Interviewer: The target is a trafficking protein particle complex subunit from Blastocystis, possibly just one domain of it. Its sequence is: MEDQPSTISAELLSLTYGAFISQIVKDYEDVTEINKQIDLLGYNMGLRLVEDYLSKTHTRGIKSFQATCQDVASKAFPMYTGVEASVENWNSDEQSCILRFTNNPLTLYVEIPDELKGIHYSGVYCGVIRGALEMIHMKVECVFKEDMLLGAPANEIKIRFIEYLDDSTQYMLDDE

The starting minibinder is: MSEEEKKEIIEKVVKFLVEQGFSEEAARELIKEAEETDPDALDEFLENFASGSREDKVESYAVLLGFLLRKIKALQ

The two are predicted to dock like this:
Amino acid sequence: MEDQPSTISAELLSLTYGAFISQIVKDYEDVTEINKQIDLLGYNMGLRLVEDYLSKTHTRGIKSFQATCQDVASKAFPMYTGVEASVENWNSDEQSCILRFTNNPLTLYVEIPDELKGIHYSGVYCGVIRGALEMIHMKVECVFKEDMLLGAPANEIKIRFIEYLDDSTQYMLDDE
Amino acid sequence: MSEEEKKEIIEKVVKFLVEQGFSEEAARELIKEAEETDPDALDEFLENFASGSREDKVESYAVLLGFLLRKIKALQ
């Protein structure tokens, strides 16, 4: 009979996210700036989550971009959202893929008011991936292509590799 | 920050969360759990929340949401 660690329900997470989005909407008012702040919110979350991820998976060193995307889908997504995602449509010429998932617990209780169309409530996912991958020395572009919150049959994020960030040879040595 | 300043900021956070739809009990439990499990993260959140800039407020949101994500039970 093990003590259950203190855990937070998906409802509390979703309510908290909704509260912060509501305040961002009030403070910034402009849809373009609101969307920028949602992306920055995710980016700053990603910077802080990567150490927790690496600790829990005992991961050291830099993997290829393709392997990293697979880890995002098969390890990070279940760990933090409880949802398995898949990497699809790998494009070697562009160095990009589609991250696909069919459940979105972060926005479970979010409804889009008609007067606030254009706000990217799920854009935080793109920010998180971008921030986390930058902490492991991969600069990427992430764009939400399909969102179930807006009626799509699945959520799809396009992740495109831009460049390796070059200031930590320790990570590269671990691959050898 | 002093203990009195920290208590004042916590009351502002509780009021903010209640305005957003939290019960006061849920808001206070959230803060209590953060203090018990990661007091440095709570202090960072409170400092950024209390700053006068809306950009620091958004950063404080990232701190707390990151904490909540670490507490979510994996589906395994």

How does it sit?

Designer: Mainly through its fourth helix. Binder Val58, Tyr61, Leu65, Leu68 and Leu69 cover a nonpolar stretch of the target that includes Leu13, Phe20, Ile24, Leu41 and Met45, while binder Glu44 and Glu59 form salt bridges with target Arg48. Every structure and outcome here is computed, and none is measured.

Interviewer: Binder Tyr61, in helix 4, rests against target Phe20, Gln23 and Ile24. Rate Tyr61Lys for predicted binding: helps, hurts, or neutral?

Designer: Hurts badly. Lysine misses target Ile24, and binder Phe16 and Phe22 lose contacts too. A flexible, charged chain probably covers this patch poorly.

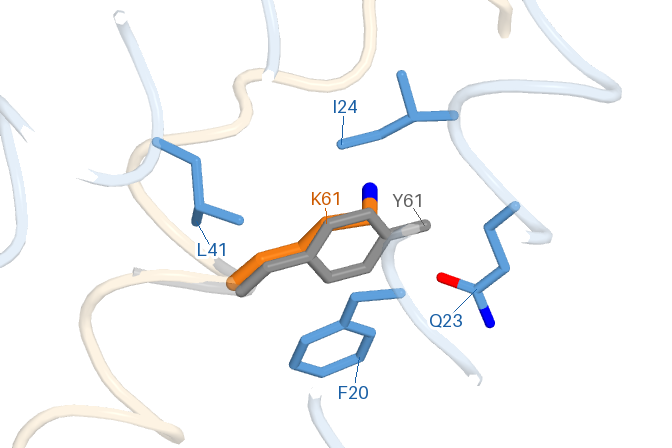
Tyr61Lys beside target Phe20, Gln23 and Ile24, with the old side chain gray, the new one orange and the target's residues blue. Only one of the repeated predictions is pictured each time, with dashes for its possible hydrogen bonds; the text goes by what most predictions agree on, which may be fewer bonds.

Interviewer: Binder Val58, a turn earlier, touches target Ile24, Tyr28 and Leu41. If you tried Val58Arg, what would you anticipate?

Designer: A decline in predicted binding. Arginine hydrogen-bonds to target Gln37 and meets Leu40 and Leu41, but leaves Ile24 and Tyr28. The polar bond apparently cannot pay for putting a charge in nonpolar surroundings.

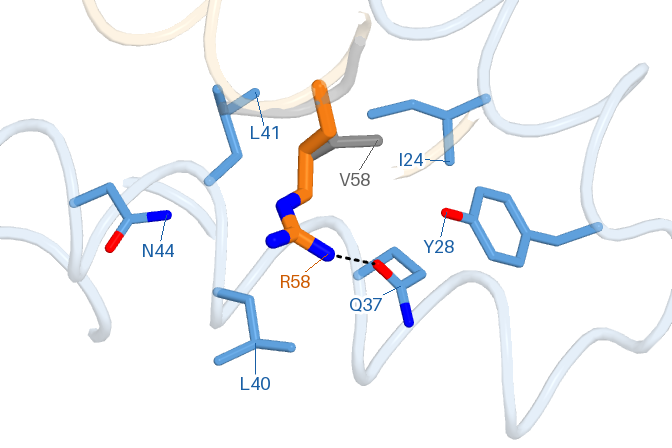
Val58Arg among target Ile24, Tyr28, Gln37, Leu40 and Leu41.

Interviewer: Binder Leu30, in helix 2, grazes target Leu12 and Thr16, while binder Leu68 sits against target Ile8, Leu13 and Thr16. True or false: Leu30Gln/Leu68Lys is predicted to bind less well than the current lead.

Designer: True, far less well, with no reliable placement on the target. Both substitutions make a nonpolar position polar, and either could be responsible.

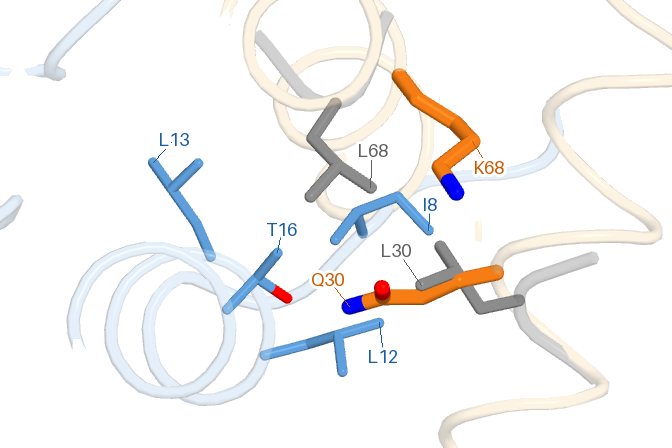
Leu30Gln/Leu68Lys laid onto the earlier design's pose, near target Ile8, Leu12, Leu13 and Thr16.

Interviewer: Binder Leu64, in helix 4, touches target Phe20. How do you rate Leu64Ala?

Designer: It helps predicted binding and becomes the current lead. Alanine still touches target Phe20, so the contacts don't explain the gain. Perhaps a small, helix-friendly residue fits more comfortably.

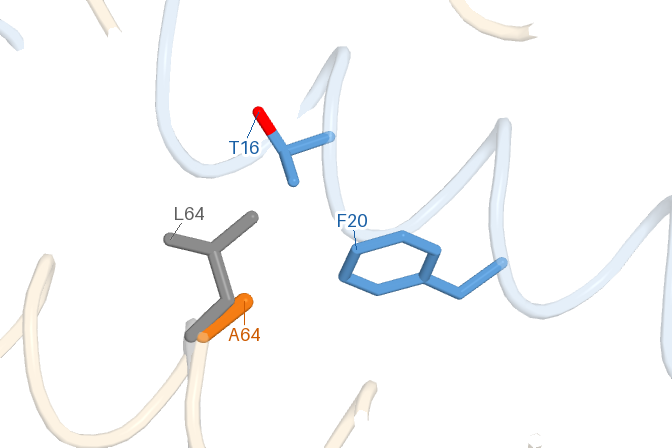
Leu64Ala near target Thr16 and Phe20.

Interviewer: Binder Gly66 only brushes target Leu49, and Tyr61 sits as before. What would you expect from Tyr61Met/Gly66Thr?

Designer: Weaker predicted binding. Methionine keeps tyrosine's partners, threonine reaches target Arg48 and Leu49, and binder Lys57 pairs with target Asp27. Added contacts don't guarantee a gain, and this step cannot separate the substitutions.

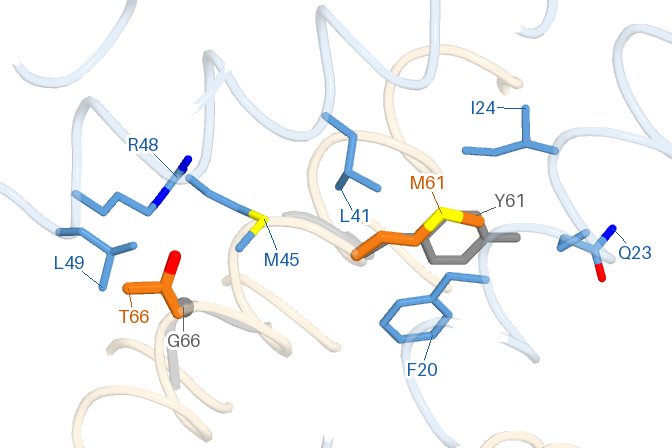
Tyr61Met/Gly66Thr with target Phe20, Gln23, Ile24, Arg48 and Leu49.

Interviewer: In the current lead, binder Lys57 skims target Asp27, Ala62 lies against target Asn44 and Met45, and Tyr61 is intact. True or false: Lys57Arg/Tyr61Met/Ala62Ser lowers predicted binding.

Designer: True, although arginine forms a salt bridge with target Asp27 and serine hydrogen-bonds to target Arg48. Tyr61Met, shared with the previous step, is a suspect.

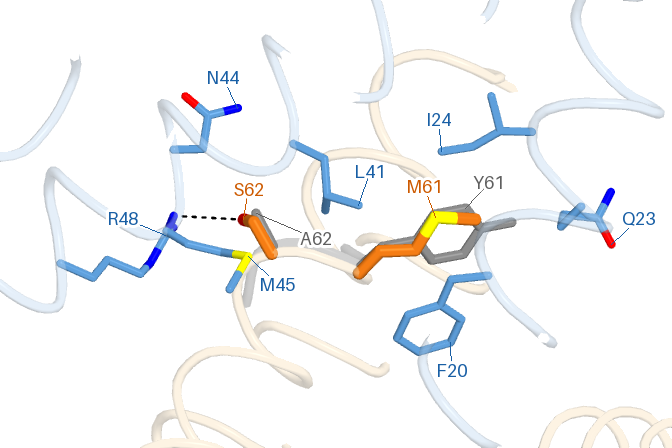
Tyr61Met and Ala62Ser near target Phe20, Ile24, Asn44, Met45 and Arg48.

Interviewer: Binder Lys71, at the end of helix 4, has no lasting target contact in the current lead. Does Lys71Leu help, hurt, or neither?

Designer: It is predicted to be neutral and isn't kept. Leucine finds no partner either, which probably explains why the chemistry matters little.

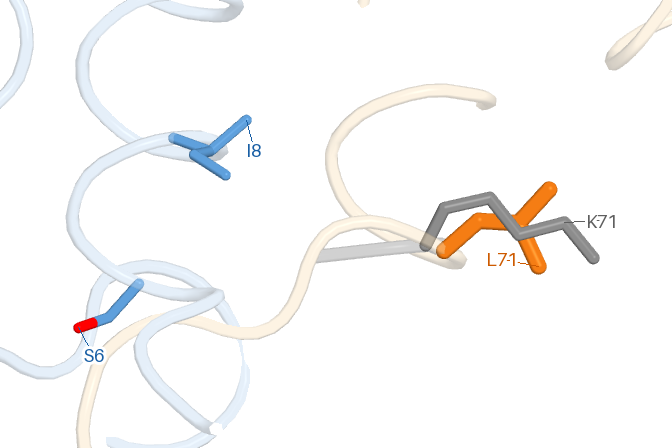
Lys71Leu near target Ser6 and Ile8.

Interviewer: Next door, binder Arg70 leans on target Asp52 and has a backbone hydrogen bond with target Lys56. What do you anticipate from Arg70Asn?

Designer: A predicted decline. Both contacts survive, but losing the positive charge beside target Asp52 plausibly costs some attraction.

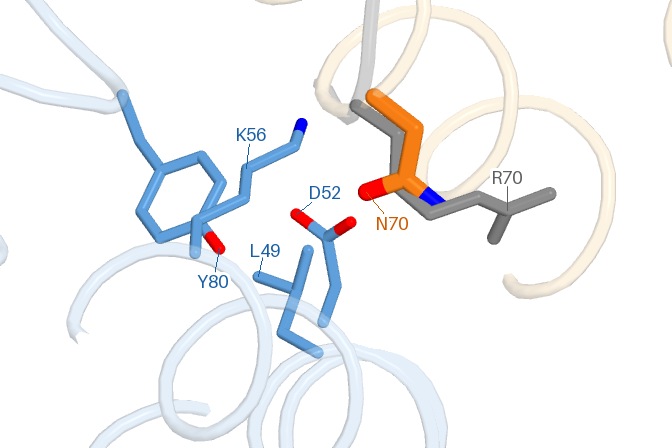
Arg70Asn beside target Asp52 and Lys56.

Interviewer: Binder Gln20, in helix 1, touches target Ala19, and Val58 now touches target Ile24 and Tyr28. True or false: Gln20Asn/Val58Leu weakens predicted binding.

Designer: False; it is modelled to bind better and becomes the current lead. Asparagine stays on target Ala19, while leucine meets target Ile24, Leu40 and Leu41. That suits a nonpolar patch, but either substitution could supply the gain.

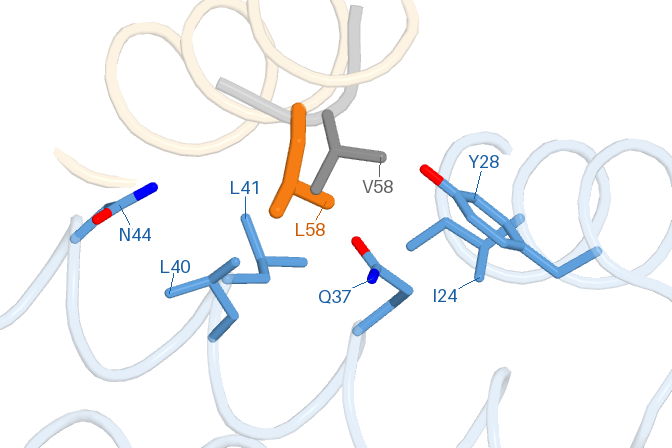
Val58Leu among target Ile24, Tyr28, Leu40 and Leu41.

Interviewer: Binder Tyr61 still covers target Phe20, Gln23 and Ile24. How do you rate Tyr61Met alone?

Designer: It hurts predicted binding. The partners are unchanged, so the broad, rigid tyrosine may simply fit them better. This could account for the earlier declines involving Tyr61Met.

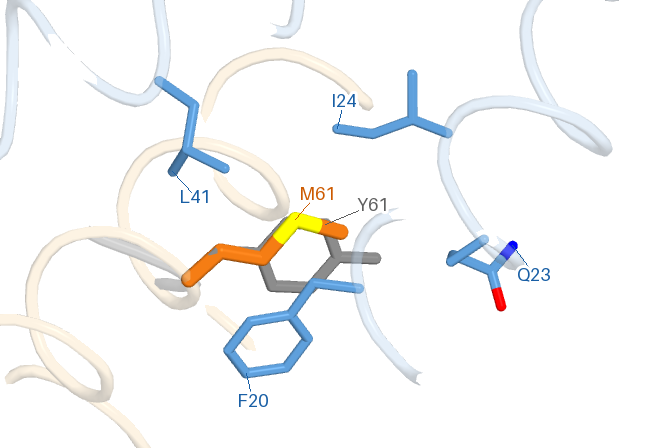
Tyr61Met against target Phe20, Gln23 and Ile24.

Interviewer: Binder Ala62, midway along helix 4, faces target Asn44 and Met45. What would Ala62Leu do?

Designer: Predicted binding drops sharply, and no dependable pose emerges. The helix probably lies too close to the target here to accommodate leucine.

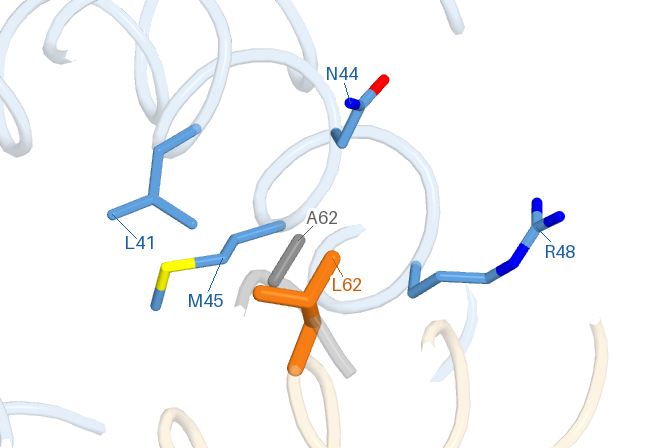
Ala62Leu near target Leu41, Asn44, Met45 and Arg48.

Interviewer: Binder Glu33, in helix 2, and Leu75, in the tail, have no lasting target contacts, while Tyr61 holds its usual patch. True or false: Glu33Thr/Tyr61Phe/Leu75Ile reduces predicted binding.

Designer: True, greatly, and the pose becomes uncertain. Tyrosine's hydroxyl might matter, but with the other substitutions present, phenylalanine cannot be singled out.

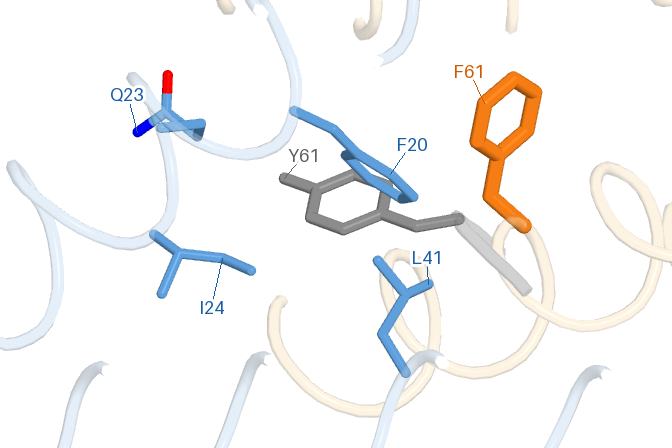
Tyr61Phe near target Phe20, Gln23 and Ile24.

Interviewer: In the current lead, binder Lys57 forms a salt bridge with target Asp27. Rate Lys57His.

Designer: It hurts predicted binding severely. Histidine holds no contact, and the binder shifts. Shorter and mostly uncharged, it probably cannot anchor this end of helix 4.

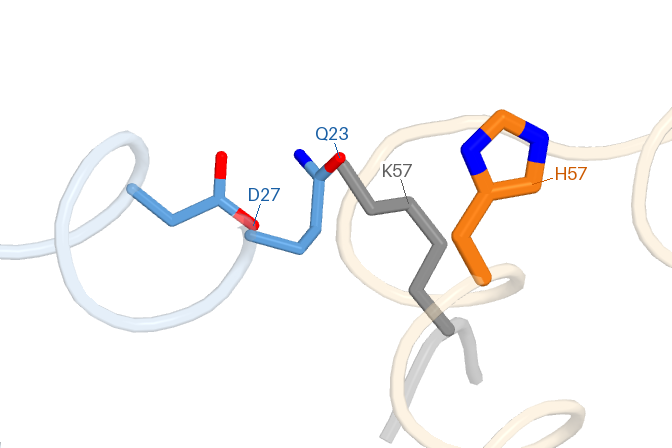
Lys57His near target Gln23 and Asp27.

Interviewer: Binder Gly66 brushes target Leu49, Leu69 contacts target Leu13, Leu49 and Tyr80, and Ile72, just past helix 4, grazes target Leu13 and Tyr80. What do you expect from Gly66Thr/Leu69Phe/Ile72Leu?

Designer: A predicted improvement, making it the current lead. On the target, threonine meets Arg48 and Leu49, phenylalanine meets Leu13, Met45, Tyr80 and Leu106, and leucine reaches Ile8, Ala10, Leu13, Thr81 and Pro105. Binder Arg70 also gains a salt bridge with target Asp52, though it nears the like-charged Lys56. Fuller packing likely helps, but the credit belongs to the group.

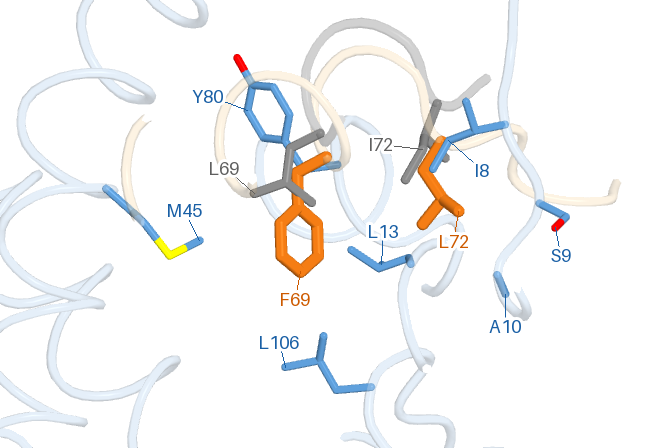
Leu69Phe and Ile72Leu among target Ile8, Ala10, Leu13, Met45, Tyr80 and Leu106.

Interviewer: Binder Ala26, in helix 2, makes no consistent target contact. True or false: Ala26Glu is predicted to bind less well.

Designer: False; it is modelled to bind about as well, and isn't kept. Glutamate just grazes target Leu15, probably too peripheral to matter.

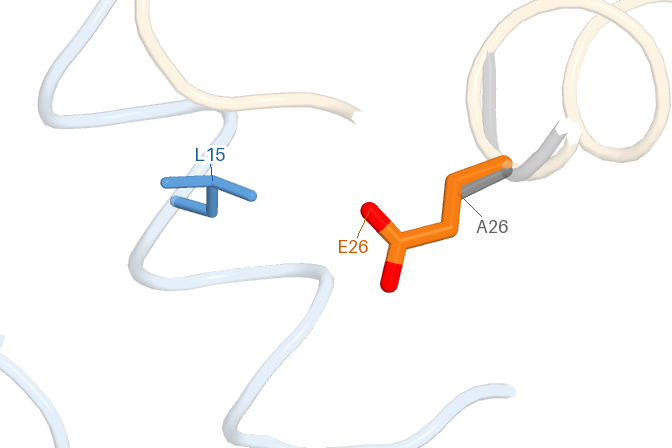
Ala26Glu near target Leu15.

Interviewer: Binder Leu58 touches target Ile24, Leu40 and Leu41. Is the reversal Leu58Val helpful, harmful, or neutral?

Designer: Predicted neutral, so leucine stays. Valine keeps target Ile24 and Leu41, which seems sufficient. That hints that Gln20Asn supplied the earlier gain, although the design has changed since.

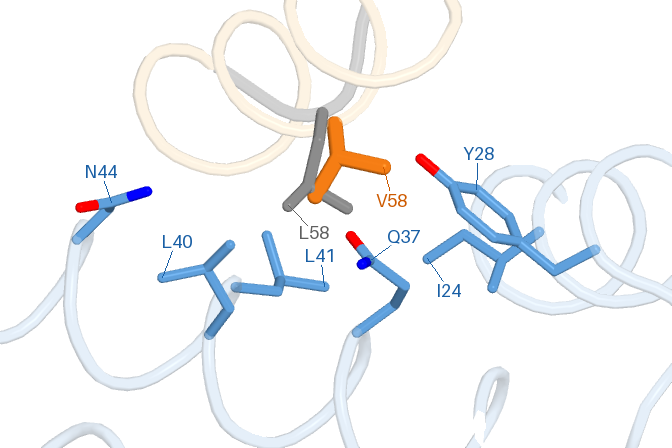
Leu58Val among target Ile24, Leu40 and Leu41.

Interviewer: Binder Ala64 sits against target Phe20. What would you anticipate from Ala64Pro?

Designer: A steep predicted decline. Proline still touches target Phe20, but binder Leu58 loses target Leu41, and binder Glu59 loses target Asn44 and Arg48. Proline cannot donate a backbone hydrogen bond and probably distorts the helix.

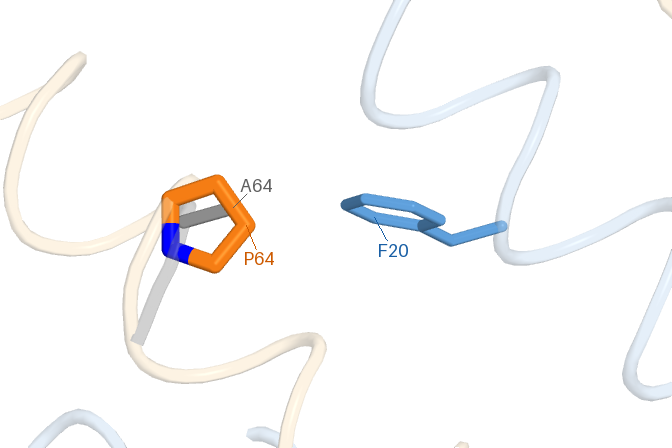
Ala64Pro beside target Phe20.

Interviewer: Binder Phe22, in the loop after helix 1, rests on target Leu12, Leu15 and Thr16. True or false: Phe22Met lowers predicted binding.

Designer: False; it is expected to bind better and is kept. Methionine trades target Leu12 for Ala19, and binder Asn20 gains hydrogen bonds to target Ser22 and the Gln23 backbone, while binder Phe16 and Tyr61 shed some contact. The flexible side chain may let the loop settle closer.

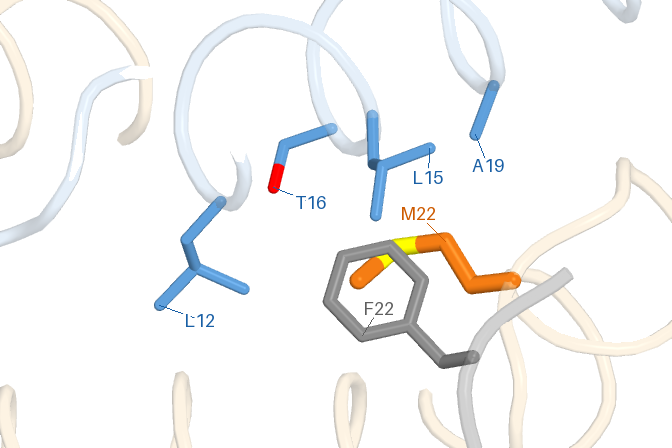
Phe22Met with target Leu12, Leu15, Thr16 and Ala19.

Interviewer: Which design comes out best?

Designer: That one, carrying Gln20Asn/Phe22Met/Val58Leu/Leu64Ala/Gly66Thr/Leu69Phe/Ile72Leu. It is predicted to bind far better than the start, with a confidently modelled interface. Its sequence is: MSEEEKKEIIEKVVKFLVENGMSEEAARELIKEAEETDPDALDEFLENFASGSREDKLESYAVALTFLFRKLKALQ

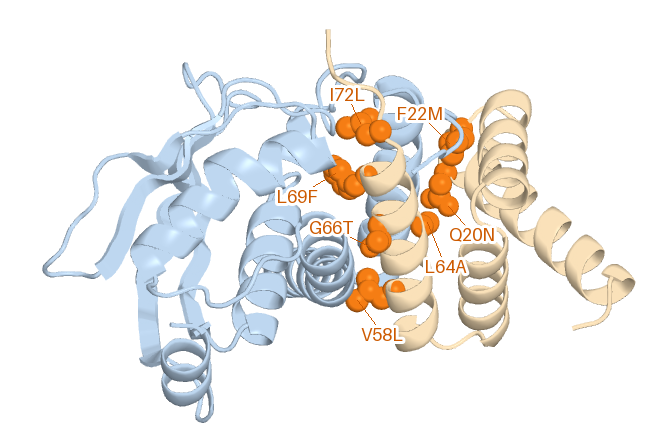
The whole final complex, with the target pale blue, the binder pale orange and side chains that differ from the start as orange spheres.

Interviewer: What does this target want from a binder?

Designer: The predictions favor an unbroken fourth helix with a nonpolar face. That means binder Tyr61 over target Phe20 and Ile24, valine or leucine at 58, leucines at 65 and 68, and alanines at 62 and 64. Binder Thr66, Phe69 and Leu72 together extend the packing toward target Tyr80 and Pro105.

Around that core, they favor binder Lys57 and Arg70 facing target Asp27 and Asp52, and Met22 with Asn20 along the target helix bearing Ala19. Binder Glu44 and Glu59 remain paired with target Arg48, though neither is varied. The changes to avoid are charge on the nonpolar face, replacing Tyr61, bulk at 62, proline within the helix, and removing the positive charges that face the target's aspartates.